The target was a DUF1579 domain-containing protein from Mucilaginibacter, possibly represented here by a single domain.

Target sequence: MIIKKKPKPNPELKKLDKLVGIWNVSGEVCGQVSYSWMEGGFFLVQYVDLEGAKGLEFIGYDEEKGVLRSHYFDDDGKVLEYTYKINETDHIVSIDMPGIKGDFNGKYSNNGNTISGNWHWKQNGEELGYKAIFTKVHLS

Its binding site combined strands rich in aromatic and aliphatic side chains with loops bearing several acidic residues. The binder was a 116-residue nanobody.

Starting sequence: QLQLVESGGGLVQAGGSMRLSCAASGTIDKLVVGWHRQAPGKQRELVAKIGSRSTYYDDSVKGRFTISRDNTKNTVYLQMNSLKVEDTAVYYCAAGRYGGPEILYWGQGTQVTVSS

Computed backbone of the complex, before any changes:
Amino acid sequence: MIIKKKPKPNPELKKLDKLVGIWNVSGEVCGQVSYSWMEGGFFLVQYVDLEGAKGLEFIGYDEEKGVLRSHYFDDDGKVLEYTYKINETDHIVSIDMPGIKGDFNGKYSNNGNTISGNWHWKQNGEELGYKAIFTKVHLS
Amino acid sequence: QLQLVESGGGLVQAGGSMRLSCAASGTIDKLVVGWHRQAPGKQRELVAKIGSRSTYYDDSVKGRFTISRDNTKNTVYLQMNSLKVEDTAVYYCAAGRYGGPEILYWGQGTQVTVSS
Repeated sequence: MIIKKKPKPNPELKKLDKLVGIWNVSGEVCGQVSYSWMEGGFFLVQYVDLEGAKGLEFIGYDEEKGVLRSHYFDDDGKVLEYTYKINETDHIVSIDMPGIKGDFNGKYSNNGNTISGNWHWKQNGEELGYKAIFTKVHLS
Repeated sequence: QLQLVESGGGLVQAGGSMRLSCAASGTIDKLVVGWHRQAPGKQRELVAKIGSRSTYYDDSVKGRFTISRDNTKNTVYLQMNSLKVEDTAVYYCAAGRYGGPEILYWGQGTQVTVSS
């Protein structure tokens, strides 16, 4: 007798639970991002509304590569791919695509309600980056 | 393809003022436009940027530099007051989204030299 199991989200996706909600972004980039689980729990959806960046990002688990991986779809028709490394203290996002290589190195603070970090990337041999602070919005 | 041309650089004495211009070949009213600078032996750094909703200034230039835009001329300006020798650099205009690691359009740069 063969018992088929219903697919379940990879346990690594639970590391993303602390992102759920609305975050105000400040520093060199301003605006708001929000995260919510898509039905089924296989993808965390990030809505991005920043000065200079608007789009949707779907964060899932890449079973073949064993990493959290996302696809970001912007309002200019571009698609970017990121990988995520999330633990108790770190929020690390990486991109390595033709013409773009970089990472965001963030640290959680304020009981997980603040992420402070910086993007760093290269374009045509030049080093670029910016600092950003994400502050979780508390609804009363 | 958007092209950016910087102008207005040159030699100025410390304490002086200078205005840089960045002329774009097309509309910039939905783009973020920034000024970066690179001093000899240093990495290029963001000085100021202007979008439709916000402006940003590096702490080293707050109160001394003002970024502004004229969308009818597709031009962005950097007014630099109370200049210091430390402001000596090649100043680059860049335009694009700035909201993440994305390709920016760059100008060729203009030299600003502040003498003591």

Residues are numbered sequentially along each chain, not by an antibody scheme. All structures and outcomes were computational predictions, and none was measured in a laboratory. Each round applied one or two swaps to the reference, meaning the best design up to that point.

## Round 1: R97Q

Arg97, in the binder's CDR3, formed a salt bridge with target Asp75 and lay against Gly52, hydrogen-bonding to its backbone. Swapping it for glutamine was predicted to weaken binding. No reliable pose emerged, perhaps because a neutral side chain could not replace the charge pairing.

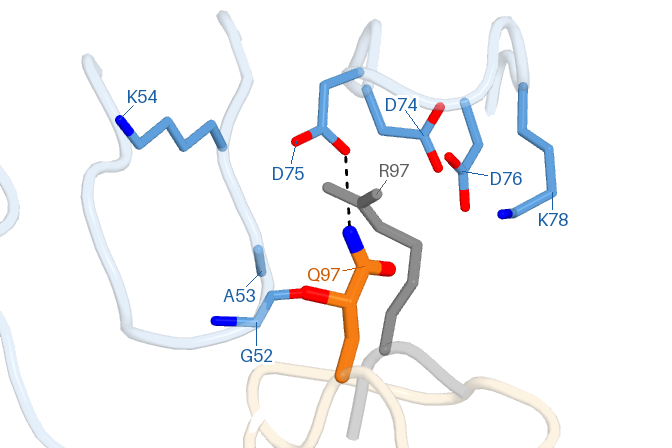
R97Q near target Gly52, Asp74, Asp75 and Asp76, with the old side chain gray, the new one orange and target residues blue. These views use one predicted model apiece and draw its polar contacts as dashes; the discussion ignores those that don't recur across predictions.

## Round 2: R97D and E102Y

These CDR3 swaps replaced Arg97, the partner of target Asp75, and Glu102, which sat near the like-charged target Asp74. Predicted affinity was lower, and the binder could not be placed with confidence. Aspartate was probably repelled by the acidic loop, although the two effects were not separated.

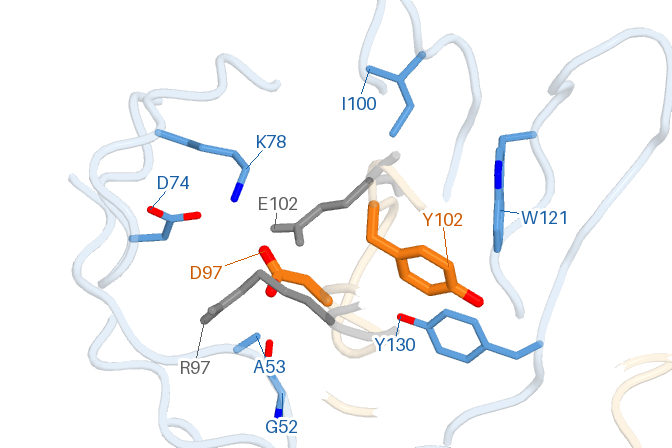
R97D and E102Y with target Gly52, Asp74, Trp121 and Tyr130.

## Round 3: G99T

Threonine replaced CDR3 Gly99, whose backbone hydrogen-bonded to target Tyr130. The swap was predicted to strengthen binding and entered the reference. Thr99 kept that bond, added one to the backbone of target Gly52 and packed against Val29 and Ala53, while binder Arg97 gained salt bridges to target Asp74 and Asp76. A small branched side chain probably filled empty space and steadied the loop.

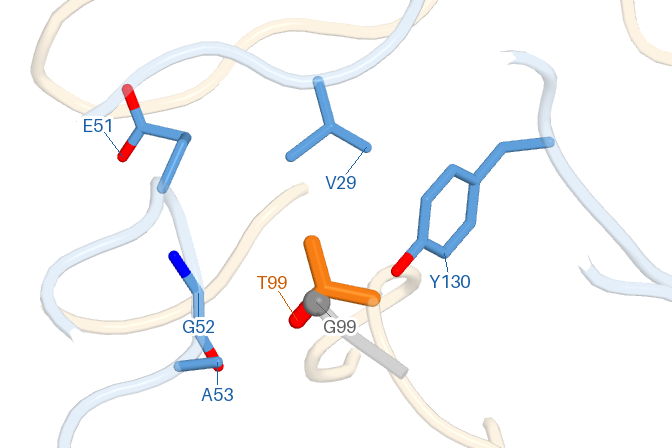
G99T with target Val29, Gly52, Ala53 and Tyr130.

## Round 4: Y56M and T99R

Tyr56 in CDR2 rested on target Glu28, while Thr99 touched target Val29, Gly52, Ala53 and Tyr130. Replacing both lowered predicted affinity. Met56 still met Glu28, whereas Arg99 kept Ala53 and reached target Gln46, Val48, Glu57, Tyr72 and Tyr82. Binder Pro101 lost contact with target Ile100, suggesting that the long arginine had shifted CDR3.

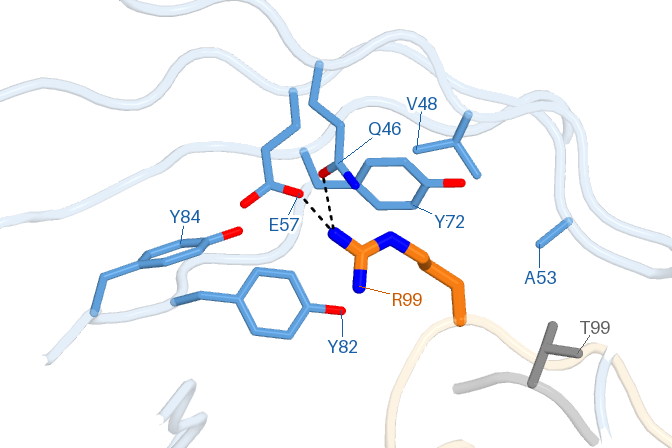
T99R with target Gln46, Val48, Glu57, Tyr72 and Tyr82.

## Round 5: T99P

Proline was tried in place of Thr99, which hydrogen-bonded to target Gly52 and Tyr130. Predicted affinity fell sharply, and the model gave no dependable pose. Proline lacks both a hydroxyl and a backbone NH, and its ring may also have distorted the loop.

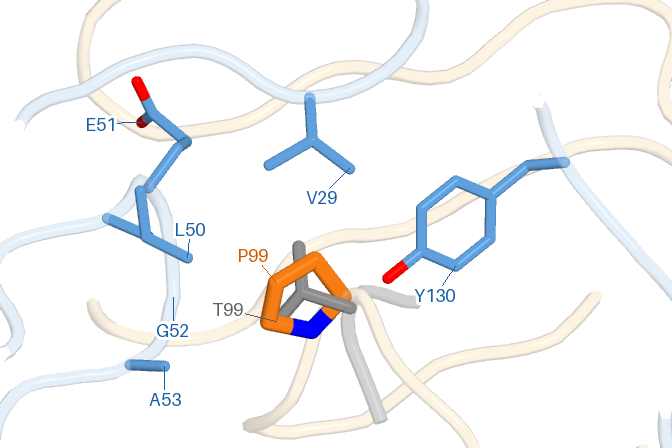
T99P with target Val29, Gly52, Ala53 and Tyr130.

## Round 6: K49Y

Lys49 in CDR2 donated a hydrogen bond to the backbone of target Glu28. A swap to tyrosine was predicted to weaken binding greatly. The binder's placement became uncertain, possibly because a bulky neutral ring suited this acidic loop less well than a flexible amine.

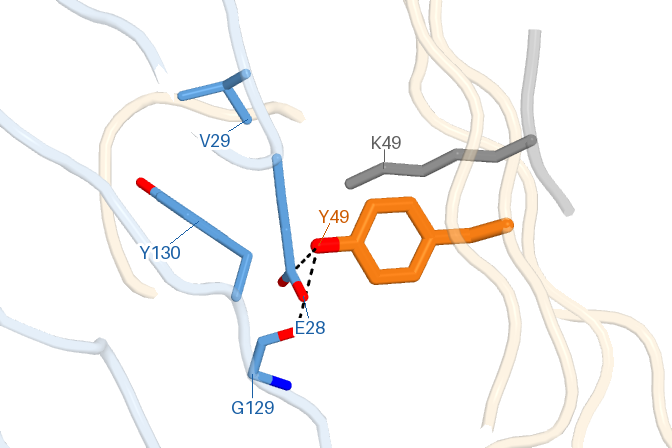
K49Y with target Glu28, Val29 and Tyr130.

## Round 7: T99R

Arginine was next introduced alone in place of Thr99, which nestled against target Val29 and Ala53. Predicted affinity was lower than for the reference. Arg99 formed a salt bridge with target Glu57 and contacted Tyr72 and Tyr82, but left Val29 and Gly52, and binder Arg97 lost its bridge to target Asp74. The new contacts apparently did not repay the disruption. This swap could also account for round 4, leaving the effect of Y56M unresolved.

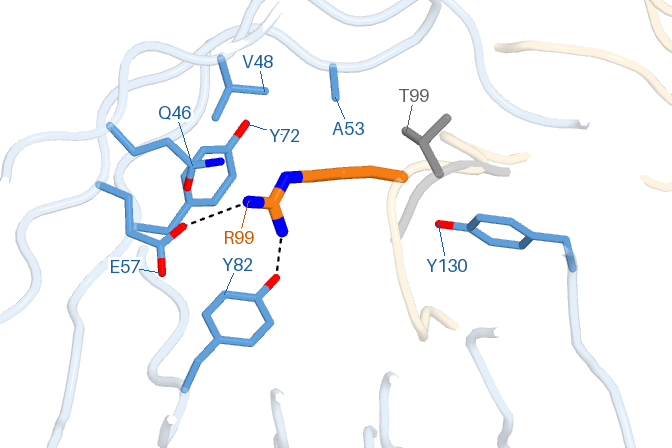
T99R with target Ala53, Glu57, Tyr72 and Tyr82.

## Round 8: Y98R

Tyr98 in CDR3 only grazed target Tyr130. With arginine there, predicted affinity was higher, and the variant became the reference. Arg98 packed against target Val29 and Tyr130, and Lys30 in the binder's CDR1 engaged target Gly52, Ala53 and Asp75. These gains seemingly outweighed the loss of hydrogen bonds from CDR2 to target Glu28 and Glu51.

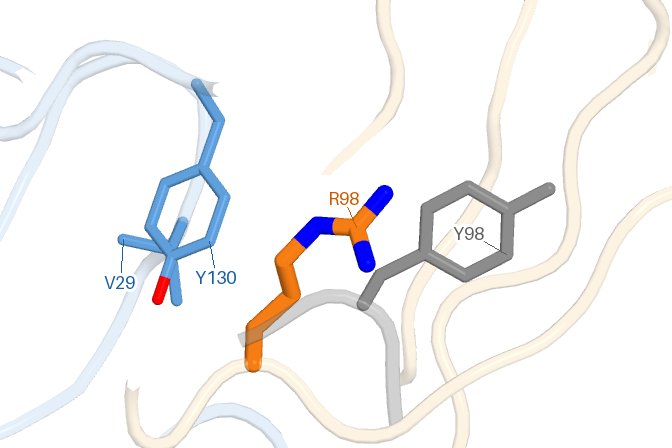
Y98R with target Val29 and Tyr130.

## Round 9: R97Y

Arg97 now touched target Ala53 and formed salt bridges with Asp74 and Asp75. Exchanging it for tyrosine was predicted to weaken binding. The ring leaned on target Asp76 without replacing the bridges, and binder Lys30 and Thr99 lost some packing. As with glutamine and aspartate, the missing positive charge was the likely cause.

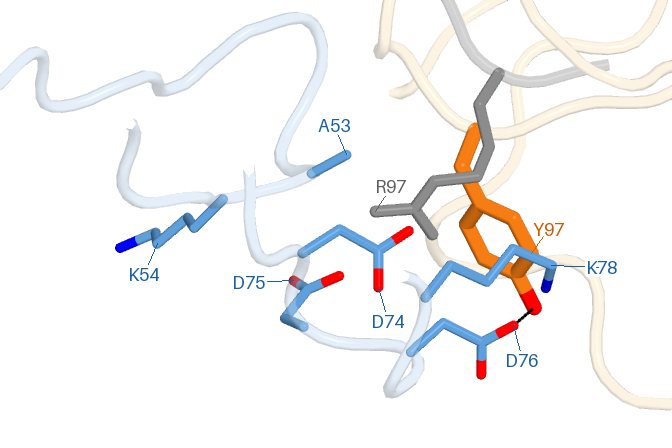
R97Y with target Ala53, Asp74, Asp75 and Asp76.

## Round 10: P101V

Valine replaced CDR3 Pro101, which sat in a hydrophobic pocket formed by target Ile95, Ile100, Trp119 and Trp121. Predicted affinity rose markedly, and the swap was carried forward. Val101 touched the same residues, so its partners alone did not explain the gain. Removing proline's constraint may have let the loop settle: binder Arg97 traded target Asp74 for Asp76, and binder Arg98 gained a hydrogen bond to the backbone of target Glu28.

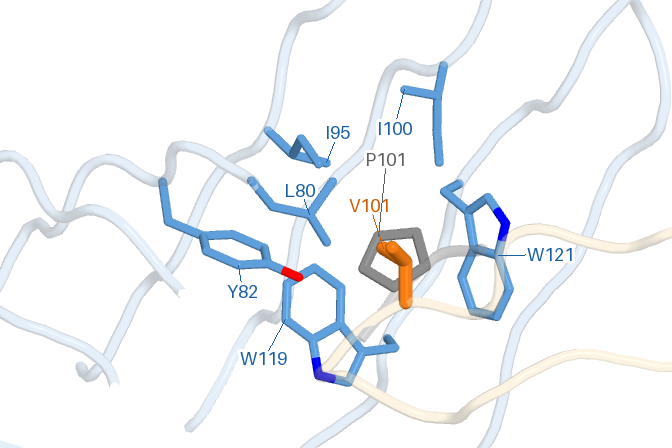
P101V with target Ile95, Ile100, Trp119 and Trp121.

## Round 11: E102Q

Binder Glu102 lay against target Trp121 and hydrogen-bonded to it through its own backbone. The swap to glutamine gave a much lower predicted affinity. Gln102 kept the packing but lost the bond. The acid may also have been balancing the charge of Arg98 in the same binder loop.

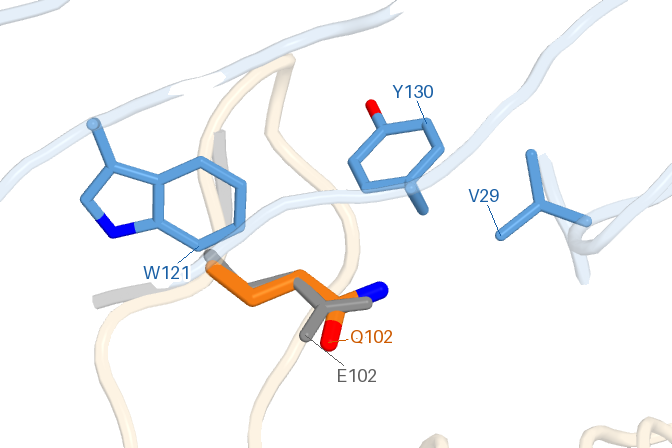
E102Q with target Val29, Trp121 and Tyr130.

## Round 12: E102Y

The same glutamate, beside target Trp121, was changed to tyrosine. This was predicted to weaken binding substantially. Tyr102 retained both interactions with Trp121 and added target Tyr130, so a lost backbone bond could not be the general explanation. Binder Arg53, Tyr56 and Arg98 each lost packing, perhaps because the larger, uncharged residue rearranged the interface.

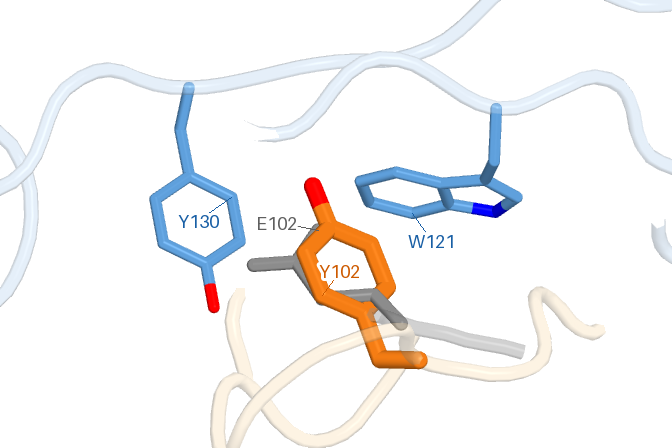
E102Y with target Trp121 and Tyr130.

## Round 13: E102D

Aspartate preserved the charge of Glu102 while shortening the side chain that rested on target Trp121. Predicted affinity dropped steeply, and no trustworthy pose was obtained. Charge alone thus seemed insufficient, and glutamate's reach probably mattered too.

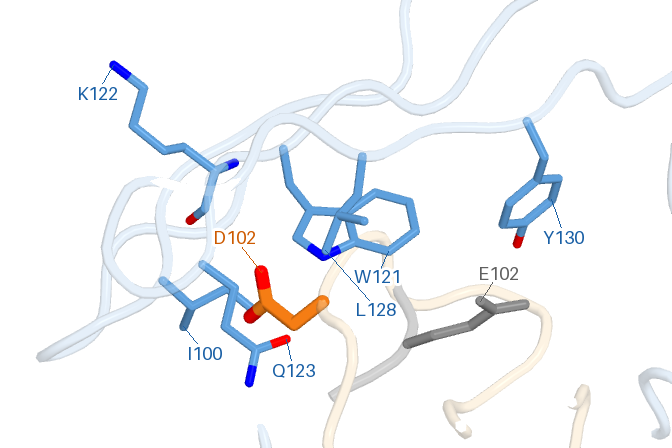
E102D laid onto the earlier design's pose, with target Trp121, Gln123 and Tyr130.

## Round 14: G51E and Y56V

In CDR2, Gly51 made marginal contact with target Glu51, and Tyr56 lay on target Glu28. Together, the swaps were predicted to weaken binding severely, leaving the pose unresolved. An acid facing another acid and the loss of aromatic packing were both plausible causes, but neither was isolated.

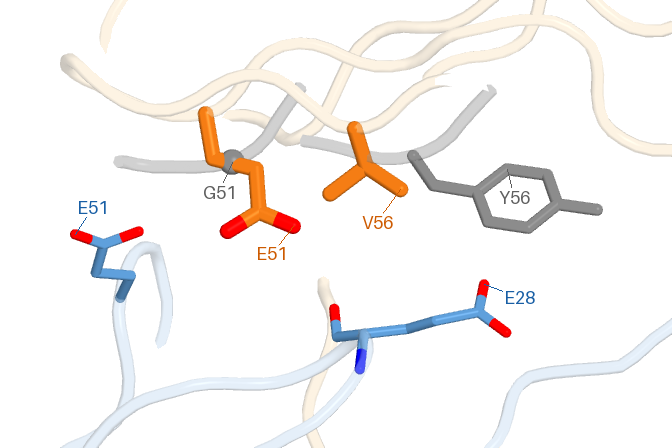
G51E and Y56V with target Glu28 and Glu51.

## Round 15: V101I

Isoleucine added one carbon to Val101, which was surrounded by target Ile95, Ile100, Trp119 and Trp121. Predicted affinity was far lower, and the complex could not be modelled confidently. A pocket that accepted proline and valine may have lacked room for anything longer.

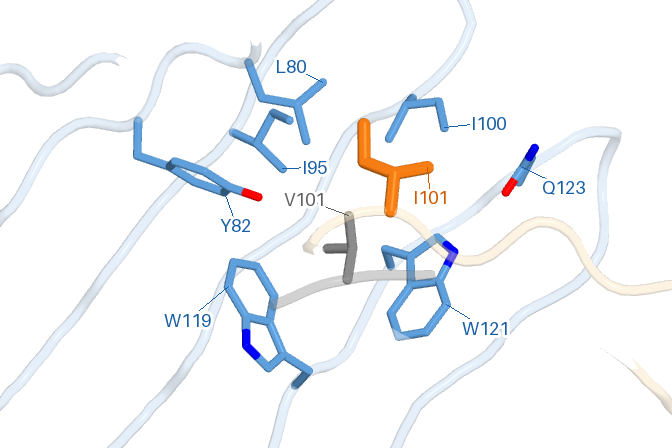
V101I with target Ile95, Ile100, Trp119 and Trp121.

## Round 16: R98Y and E102Q

Binder Arg98, which contacted target Glu28, Val29, Leu50 and Tyr130, reverted to tyrosine, while Glu102, against target Trp121, became glutamine. The pair was predicted to strengthen binding, and both swaps joined the reference. Tyr98 packed against Val29, Leu50 and Tyr130, Gln102 stayed on Trp121, and the backbone of binder Gly100 gained a hydrogen bond to target Trp119.

Because E102Q alone had been strongly unfavorable, the two positions appeared coupled. Removing both charges may have preserved a balance that removing only the acid upset. R98Y was not tried alone on this reference.

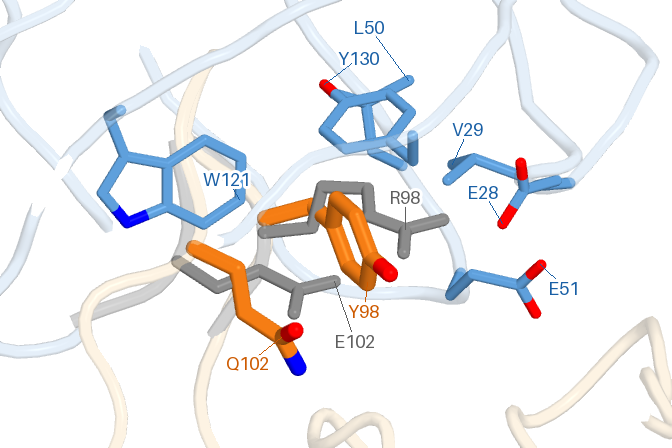
R98Y and E102Q with target Val29, Leu50, Trp121 and Tyr130.

## Round 17: S54K

Lysine replaced CDR2 Ser54, a hydrogen-bond partner of target Glu51. Predicted affinity was essentially unchanged, and the reference was retained. Lys54 bonded to Glu51 through its backbone and reached target Gly27 and Cys30, apparently an even exchange.

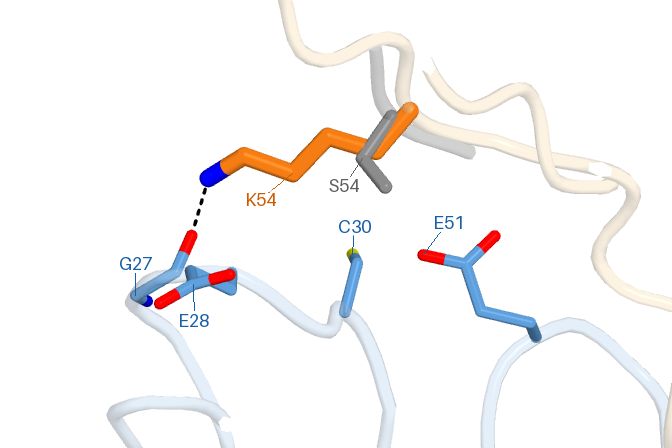
S54K with target Gly27, Cys30 and Glu51.

## Final design and target preferences

The best design came from round 16. It differed from the start by G99T, P101V and E102Q, with much higher predicted affinity and a confidently modelled interface.

Final sequence: QLQLVESGGGLVQAGGSMRLSCAASGTIDKLVVGWHRQAPGKQRELVAKIGSRSTYYDDSVKGRFTISRDNTKNTVYLQMNSLKVEDTAVYYCAAGRYTGVQILYWGQGTQVTVSS

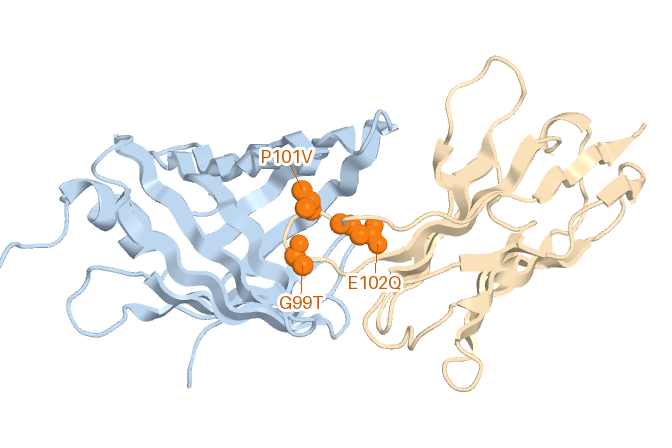
The final complex, with the target pale blue, the binder pale orange and side chains that differ from the start as orange spheres.

The predictions favored an interface led by CDR3, with positive charge at its edge and compact side chains within. Binder position 97 preferred arginine against target Asp75 and Asp76. Position 99 preferred threonine, which ended beside target Tyr72 and Leu80, and position 101 preferred valine against target Ile95, Trp119 and Trp121. Binder positions 98 and 102 were best chosen together, with tyrosine and glutamine ahead of arginine and glutamate.

Around this core, binder Lys49 paired with target Glu28, and position 54 tolerated serine or lysine. Binder Lys30, Arg44 and Arg53 met target Asp75, Glu126 and Asp49, respectively, and binder Ile103 and Leu104 added hydrophobic packing, although none of these five was varied.

In the binder, the predictions disfavored removing the positive charge at 97, tyrosine at 49, proline or arginine at 99, isoleucine at 101, G51E combined with Y56V, and changing Glu102 while Arg98 remained.